A tryptophan set in a surface loop marks one edge of the site considered here on barstar, the inhibitor of the ribonuclease barnase, from Pseudomonadota. Beside it lie a helix bearing aspartates and a histidine, and a glycine-rich loop. Variants of a 78-residue minibinder were compared at this site, each against the current lead. All structures and binding effects described here were computed, and however plausible they appear, none was measured.

Target sequence: MKTTFIIDGQNVSDIPSFYSEINRVFMADEDWKLGPSLDALNDMFHGGVGAIKGDEPVTLIWKDMEKNRGDLGLEVTRKFYQEKLKHPGIYDVPGIKQSLIELENGTGPTYFDIVLQIIADHANIELLAR

Starting binder sequence: GLNVVYIAYPDISRMVAGYYSEEEREELRLDLAEVNRPFYASGEPPDPAAVEAIFEKYPKVKEAYEELRAAGELIGPI

In the starting model, the binder's second helix laid Arg37, Tyr40 and Ala41 against that tryptophan, target Trp32. Its first helix met target His46 through Tyr9 and Pro10, and its C-terminal loop reached target Leu38, Asp39, Lys84, Ile90 and Tyr91. This design served as the first lead.

Round 1 tested R29L in the binder's second helix, and predicted affinity fell sharply. Arg29 had hydrogen-bonded to the backbone of target Gly47 and rested against Gly48, despite the like charge of target Lys53 nearby. The leucine variant could not be placed reliably on the target. A short hydrocarbon side chain probably has little to offer a loop that presents mostly backbone.

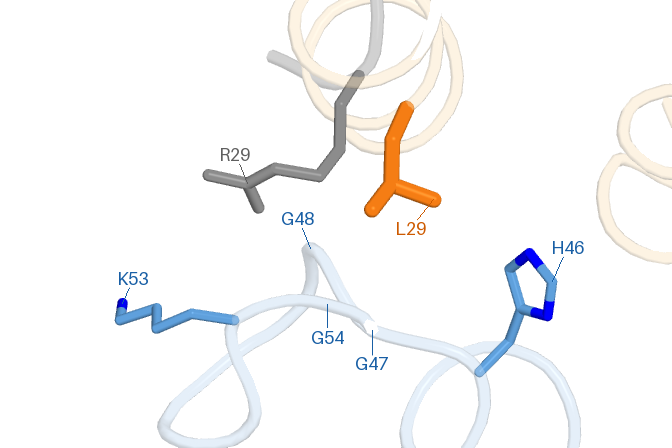
R29L near target Gly47, Gly48 and Lys53, with the old side chain in gray, the new one in orange and target residues in blue. Each close-up shows one of several predicted models, with close polar atoms joined by dashes; the description keeps to bonds found in a majority of the models.

In round 2, R37E, further along the same helix, was predicted to weaken binding. Arginine had formed a salt bridge with target Asp31 while lying against Trp32. Glutamate kept the tryptophan contact but put a negative charge beside the aspartate, which likely turned attraction into repulsion. Binder Arg29 also lost its hydrogen bond to target Gly47.

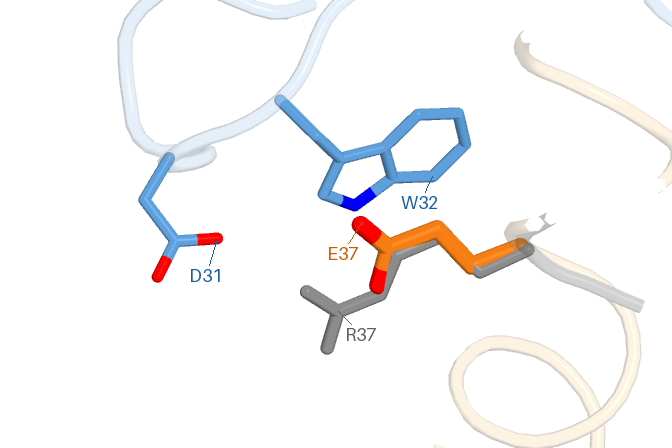
R37E beside target Asp31 and Trp32.

Round 3 introduced Y6H in the loop before the first helix, and predicted affinity was essentially unchanged. Tyrosine's contact with target Asp39 gave way to a hydrogen bond from histidine to target Asp43, and binder Tyr9 gained contact with target Gly47. The exchange appeared roughly even, and the lead kept Tyr6.

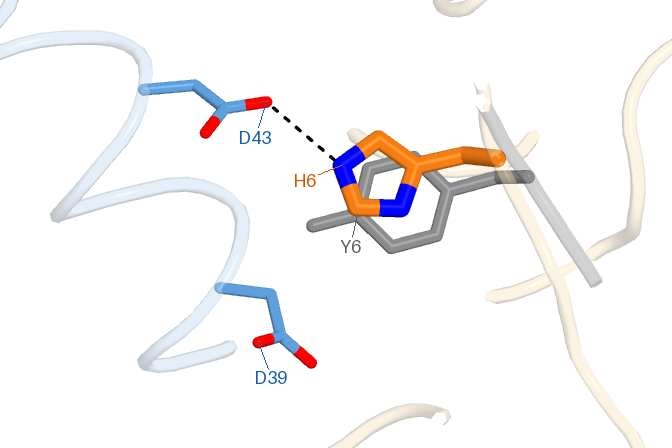
Y6H with target Asp39 and Asp43.

For I78L, at the binder's C-terminus, the predicted effect in round 4 was neutral. Like isoleucine, leucine sat against target Leu38 and Asp39, with backbone hydrogen bonds to target Asp39 and Lys84. The position of the side-chain branch seemed unimportant, and the mutation was not retained.

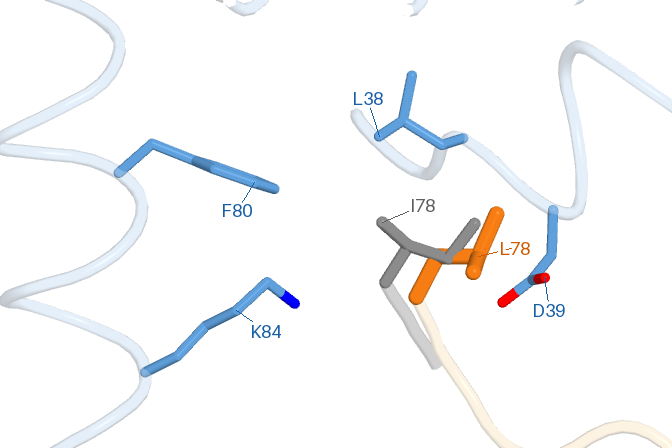
I78L among target Leu38, Asp39, Phe80 and Lys84.

The round 5 mutation, R37W in the second helix, was expected to hurt binding greatly. No dependable bound arrangement emerged, so the new side chain's contacts could not be assigned. Tryptophan cannot reproduce arginine's salt bridge to target Asp31, and its rigid ring may also have been hard to fit beside target Trp32.

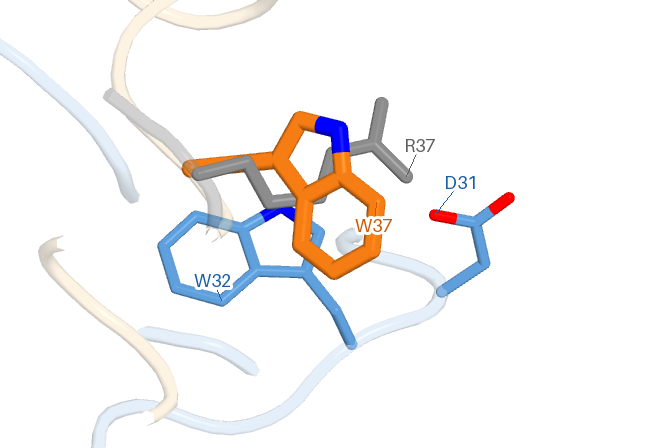
R37W next to target Asp31 and Trp32.

Round 6 returned to binder position 29 with R29I, which was predicted to bind far more weakly than the current lead. As with leucine, the binder's placement became uncertain. Isoleucine lacks both the reach and the hydrogen-bond donors that arginine had brought to target Gly47 and Gly48, and either loss could have contributed.

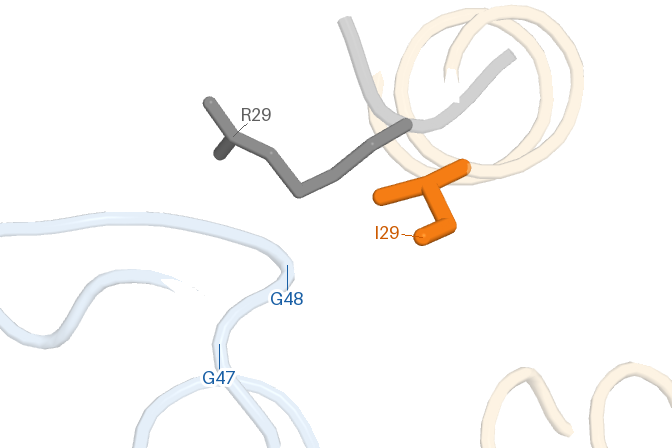
R29I with target Gly47 and Gly48.

With Y40E in round 7, predicted affinity fell steeply. From the second helix, binder Tyr40 had nestled among target Trp32, Ala40, Asp43 and Val49, hydrogen-bonding to Asp43 and pairing its backbone with that of target Gly35. The variant yielded no trustworthy model of the complex. Glutamate presumably left the aromatic ring's space poorly filled while bringing negative charge close to target Asp43.

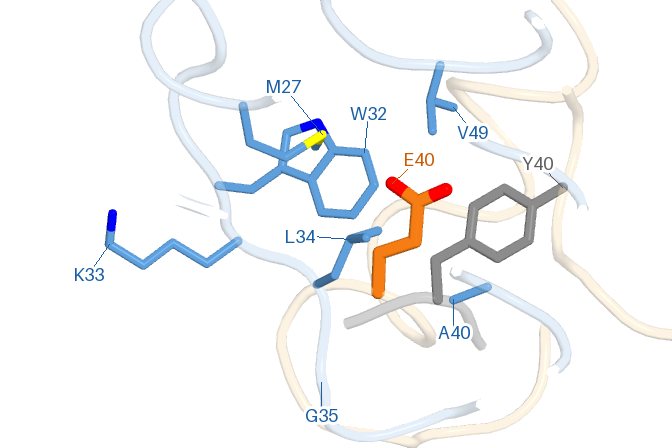
Y40E laid onto the earlier design's pose, with target Trp32, Gly35, Ala40 and Val49.

Round 8 changed the neighboring residue with F39H, and the predicted effect was negative. Binder Phe39 had leaned on target Asp39. Histidine preserved that contact and added a hydrogen bond, but the backbone of binder Ile78 lost its bond to target Lys84. The new polar interaction may not have made up for that loss or for the smaller, less hydrophobic ring.

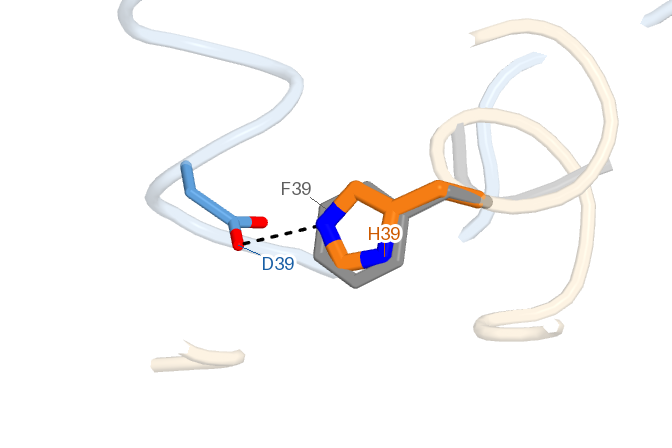
F39H against target Asp39.

In round 9, the C-terminal mutation I78Q left predicted affinity about where it was. Glutamine gave up isoleucine's contact with target Leu38 but still touched Asp39 and kept the backbone hydrogen bonds to target Asp39 and Lys84. Binder Tyr9 also gained contact with target Gly47. A hydrophobic side chain thus seemed dispensable at the terminus, and the starting design remained the lead.

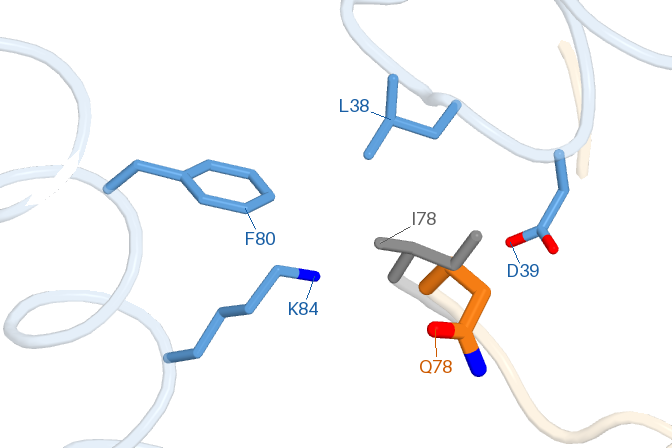
I78Q with target Leu38, Asp39, Phe80 and Lys84.

Round 10 placed A8P in the loop just ahead of the first helix, and predicted affinity rose. Alanine and proline both only grazed target Asp43, so direct contacts did not explain the gain. Proline restricts backbone rotation and may have steadied the entry to the helix. The A8P variant became the current lead.

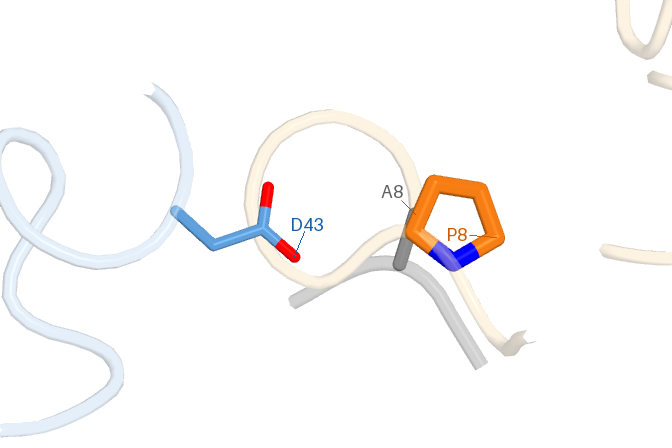
A8P near target Asp43.

R29D, made in the second helix in round 11, was predicted to weaken binding severely. In the current lead, Arg29 lay against target Gly48, though it no longer bonded to Gly47. Aspartate merely brushed target His46, while binder Tyr9 left target Gly48 and hydrogen-bonded to the Gly47 backbone. Removing the like charge near target Lys53 apparently could not compensate for losing a long side chain that reached the loop.

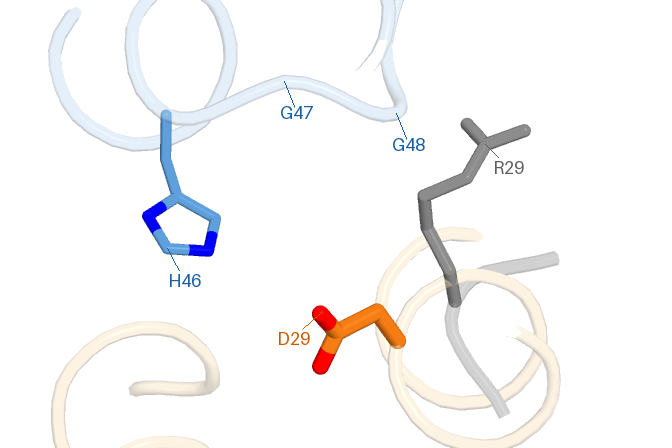
R29D with target His46, Gly47 and Gly48.

Round 12 tested I78R, and the variant was predicted to bind more tightly. In the current lead, the terminal isoleucine touched target Leu38 and bonded through its backbone to target Asp39. Arginine kept these interactions, and also lay against Asp39 and formed a salt bridge with it. Since leucine and glutamine had been neutral on the earlier lead, positive charge was the likely benefit. A8P+I78R was carried forward.

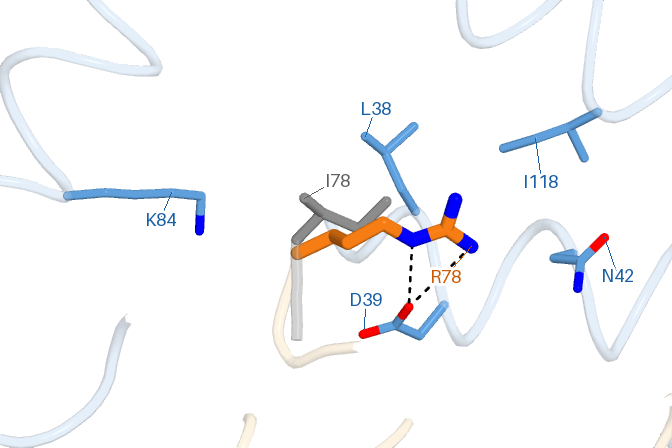
I78R among target Leu38, Asp39, Asn42, Lys84 and Ile118.

In round 13, R29I was applied to this newer lead and was expected to hurt binding. Where arginine had rested on target Gly48, isoleucine only skimmed Gly47 and Gly48. Binder Tyr9 shifted its contact from target Gly48 to Asp43, and exchanged its backbone hydrogen bond to Asp43 for bonds to the backbones of target Asp43 and Gly47. The penalty was milder than in round 6, perhaps because the rest of the interface was now more secure, but Arg29 stayed.

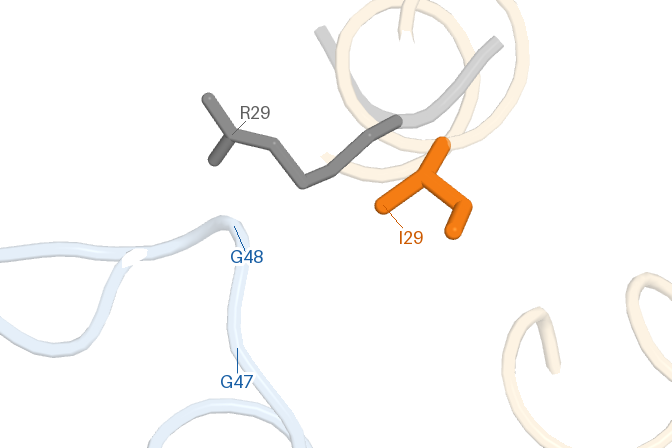
R29I beside target Gly47 and Gly48.

Round 14 brought A41N into the second helix, with no appreciable change in predicted binding. Asparagine traded alanine's contact with target Trp32 for a hydrogen bond to the backbone of target Lys33, and the backbone pairing with Gly35 persisted. Elsewhere, binder Arg78 gained a backbone bond to target Lys84, while binder Tyr9 lost its own to target Asp43. Gains and losses seemed to cancel, and alanine was kept.

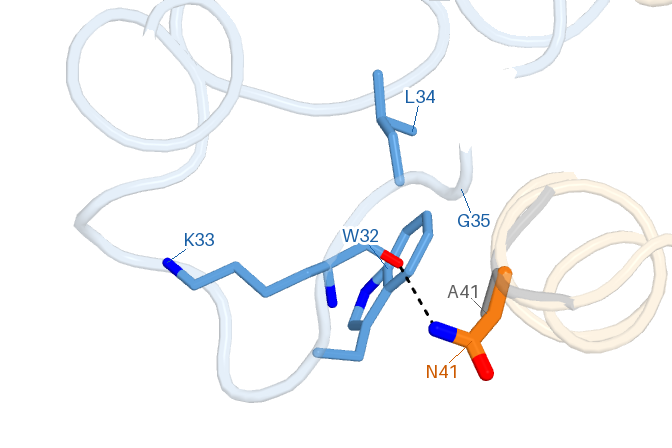
A41N alongside target Trp32, Lys33, Leu34 and Gly35.

In round 15, P10A near the start of the first helix was predicted to strengthen binding. Proline had pressed against target Asp43 and His46. Alanine kept the His46 contact and made a backbone hydrogen bond to Asp43, plausibly through the amide hydrogen that proline lacks. Such amides at the start of a helix are natural partners for a carboxylate. Binder Tyr9 also gained contact with target Asp43, and binder Arg14 formed hydrogen bonds to target His122 and the backbone of Asp121, suggesting that the helix had settled closer. A8P+P10A+I78R became the current lead.

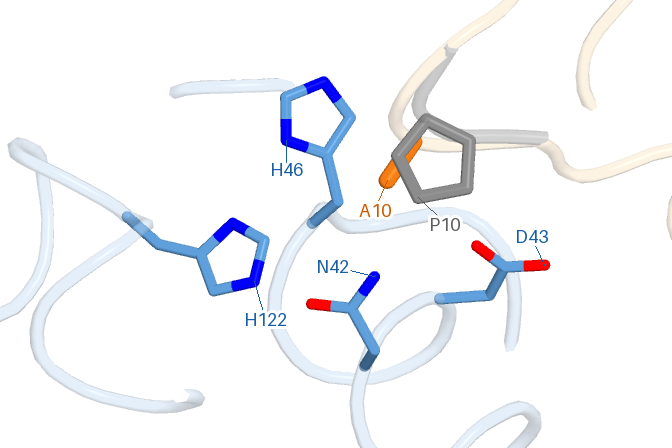
P10A with target Asn42, Asp43, His46 and His122.

The predicted effect of Y6K, made in the loop before the first helix in round 16, was negative. Lysine maintained tyrosine's contact with target Asp39 and added a salt bridge to Asp43. However, binder Arg37 lost its salt bridge to target Asp31, and binder Ala41 lost its backbone pairing with target Gly35. The new charge pair may have drawn the binder out of register with the tryptophan loop.

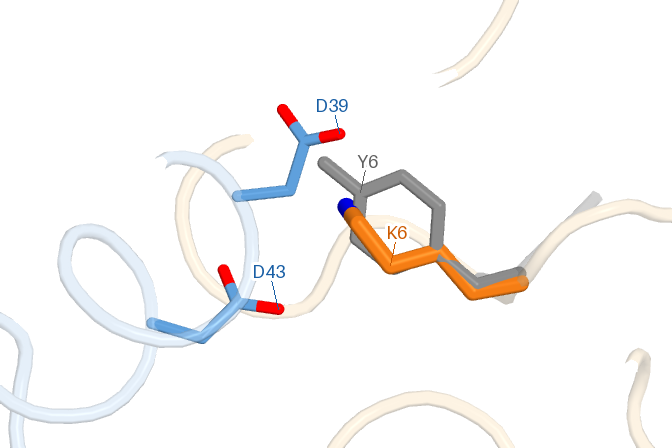
Y6K near target Asp39 and Asp43.

Round 17 examined S13N in the first helix, and predicted affinity held level. Serine already hydrogen-bonded to target His46, and asparagine did so while also resting against it. Binder Arg29 gained a bond to the backbone of target Gly48, but the salt bridge from binder Arg37 to target Asp31 disappeared, possibly offsetting the gains. The lead kept serine.

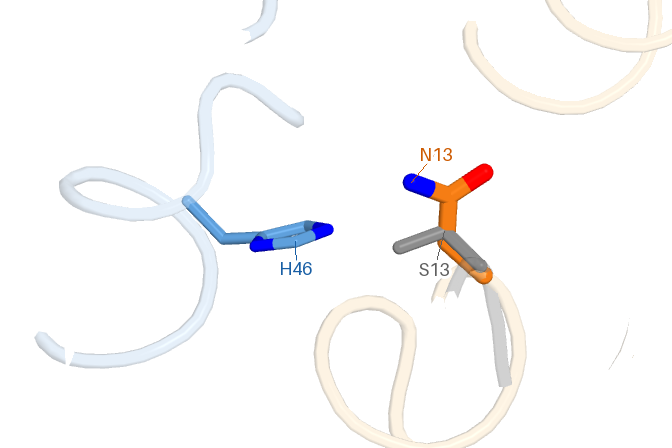
S13N beside target His46.

In round 18, P77R in the C-terminal loop was expected neither to help nor to hurt. Arginine lay against target Tyr91, as proline had, and formed no salt bridge. Binder Arg29 recovered its bond to the backbone of target Gly47, while binder Ala41 lost its pairing with target Gly35. The added charge seemed to bring little without an acidic partner, and the mutation was not adopted.

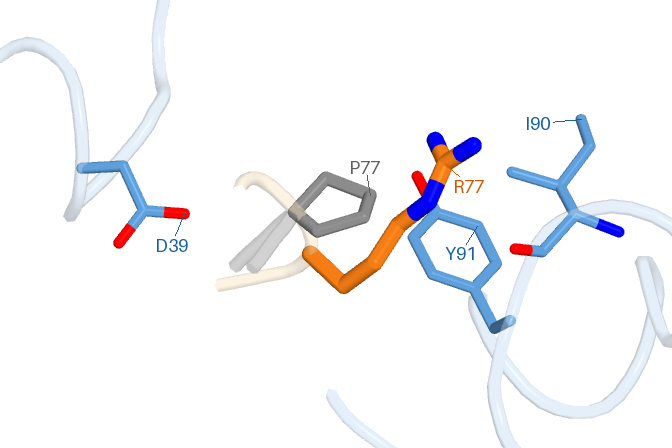
P77R with target Asp39, Ile90 and Tyr91.

The best design overall was A8P+P10A+I78R. It was predicted to bind far more tightly than the starting design, and its interface was modelled with confidence.

Final binder sequence: GLNVVYIPYADISRMVAGYYSEEEREELRLDLAEVNRPFYASGEPPDPAAVEAIFEKYPKVKEAYEELRAAGELIGPR

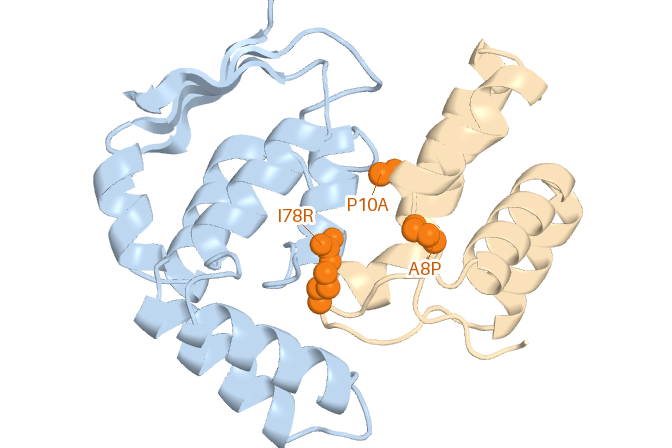
The whole final complex, with the target in pale blue, the binder in pale orange and the side chains that differ from the start as orange spheres.

Taken together, the predictions favored a binder anchored by its second helix. They called for a tyrosine at position 40 to sit between target Trp32 and Val49 and bond to Asp43, an arginine at 37 to pair with target Asp31, and a long arginine at 29 to reach the target's glycine-rich loop. At binder position 39, phenylalanine was preferred to histidine.

Against the target's acidic helix, the predictions favored proline at binder position 8, a residue with a free backbone amide at 10, such as alanine, to meet target Asp43, and arginine at 78 to pair with target Asp39. Binder Tyr9, Ser13 and Arg14 completed the modelled interface around target His46, although Tyr9 and Arg14 were never varied. Binder positions 13, 41 and 77 each tolerated the one alternative tried.

The changes predicted to weaken binding, and so best avoided, were acidic residues at binder positions 29, 37 and 40, branched hydrocarbons at 29, tryptophan at 37, histidine at 39 and lysine at 6. The last two each added a polar contact while bonds elsewhere were lost, so a new hydrogen bond or salt bridge to this target is best judged together with its effect on the rest of the interface.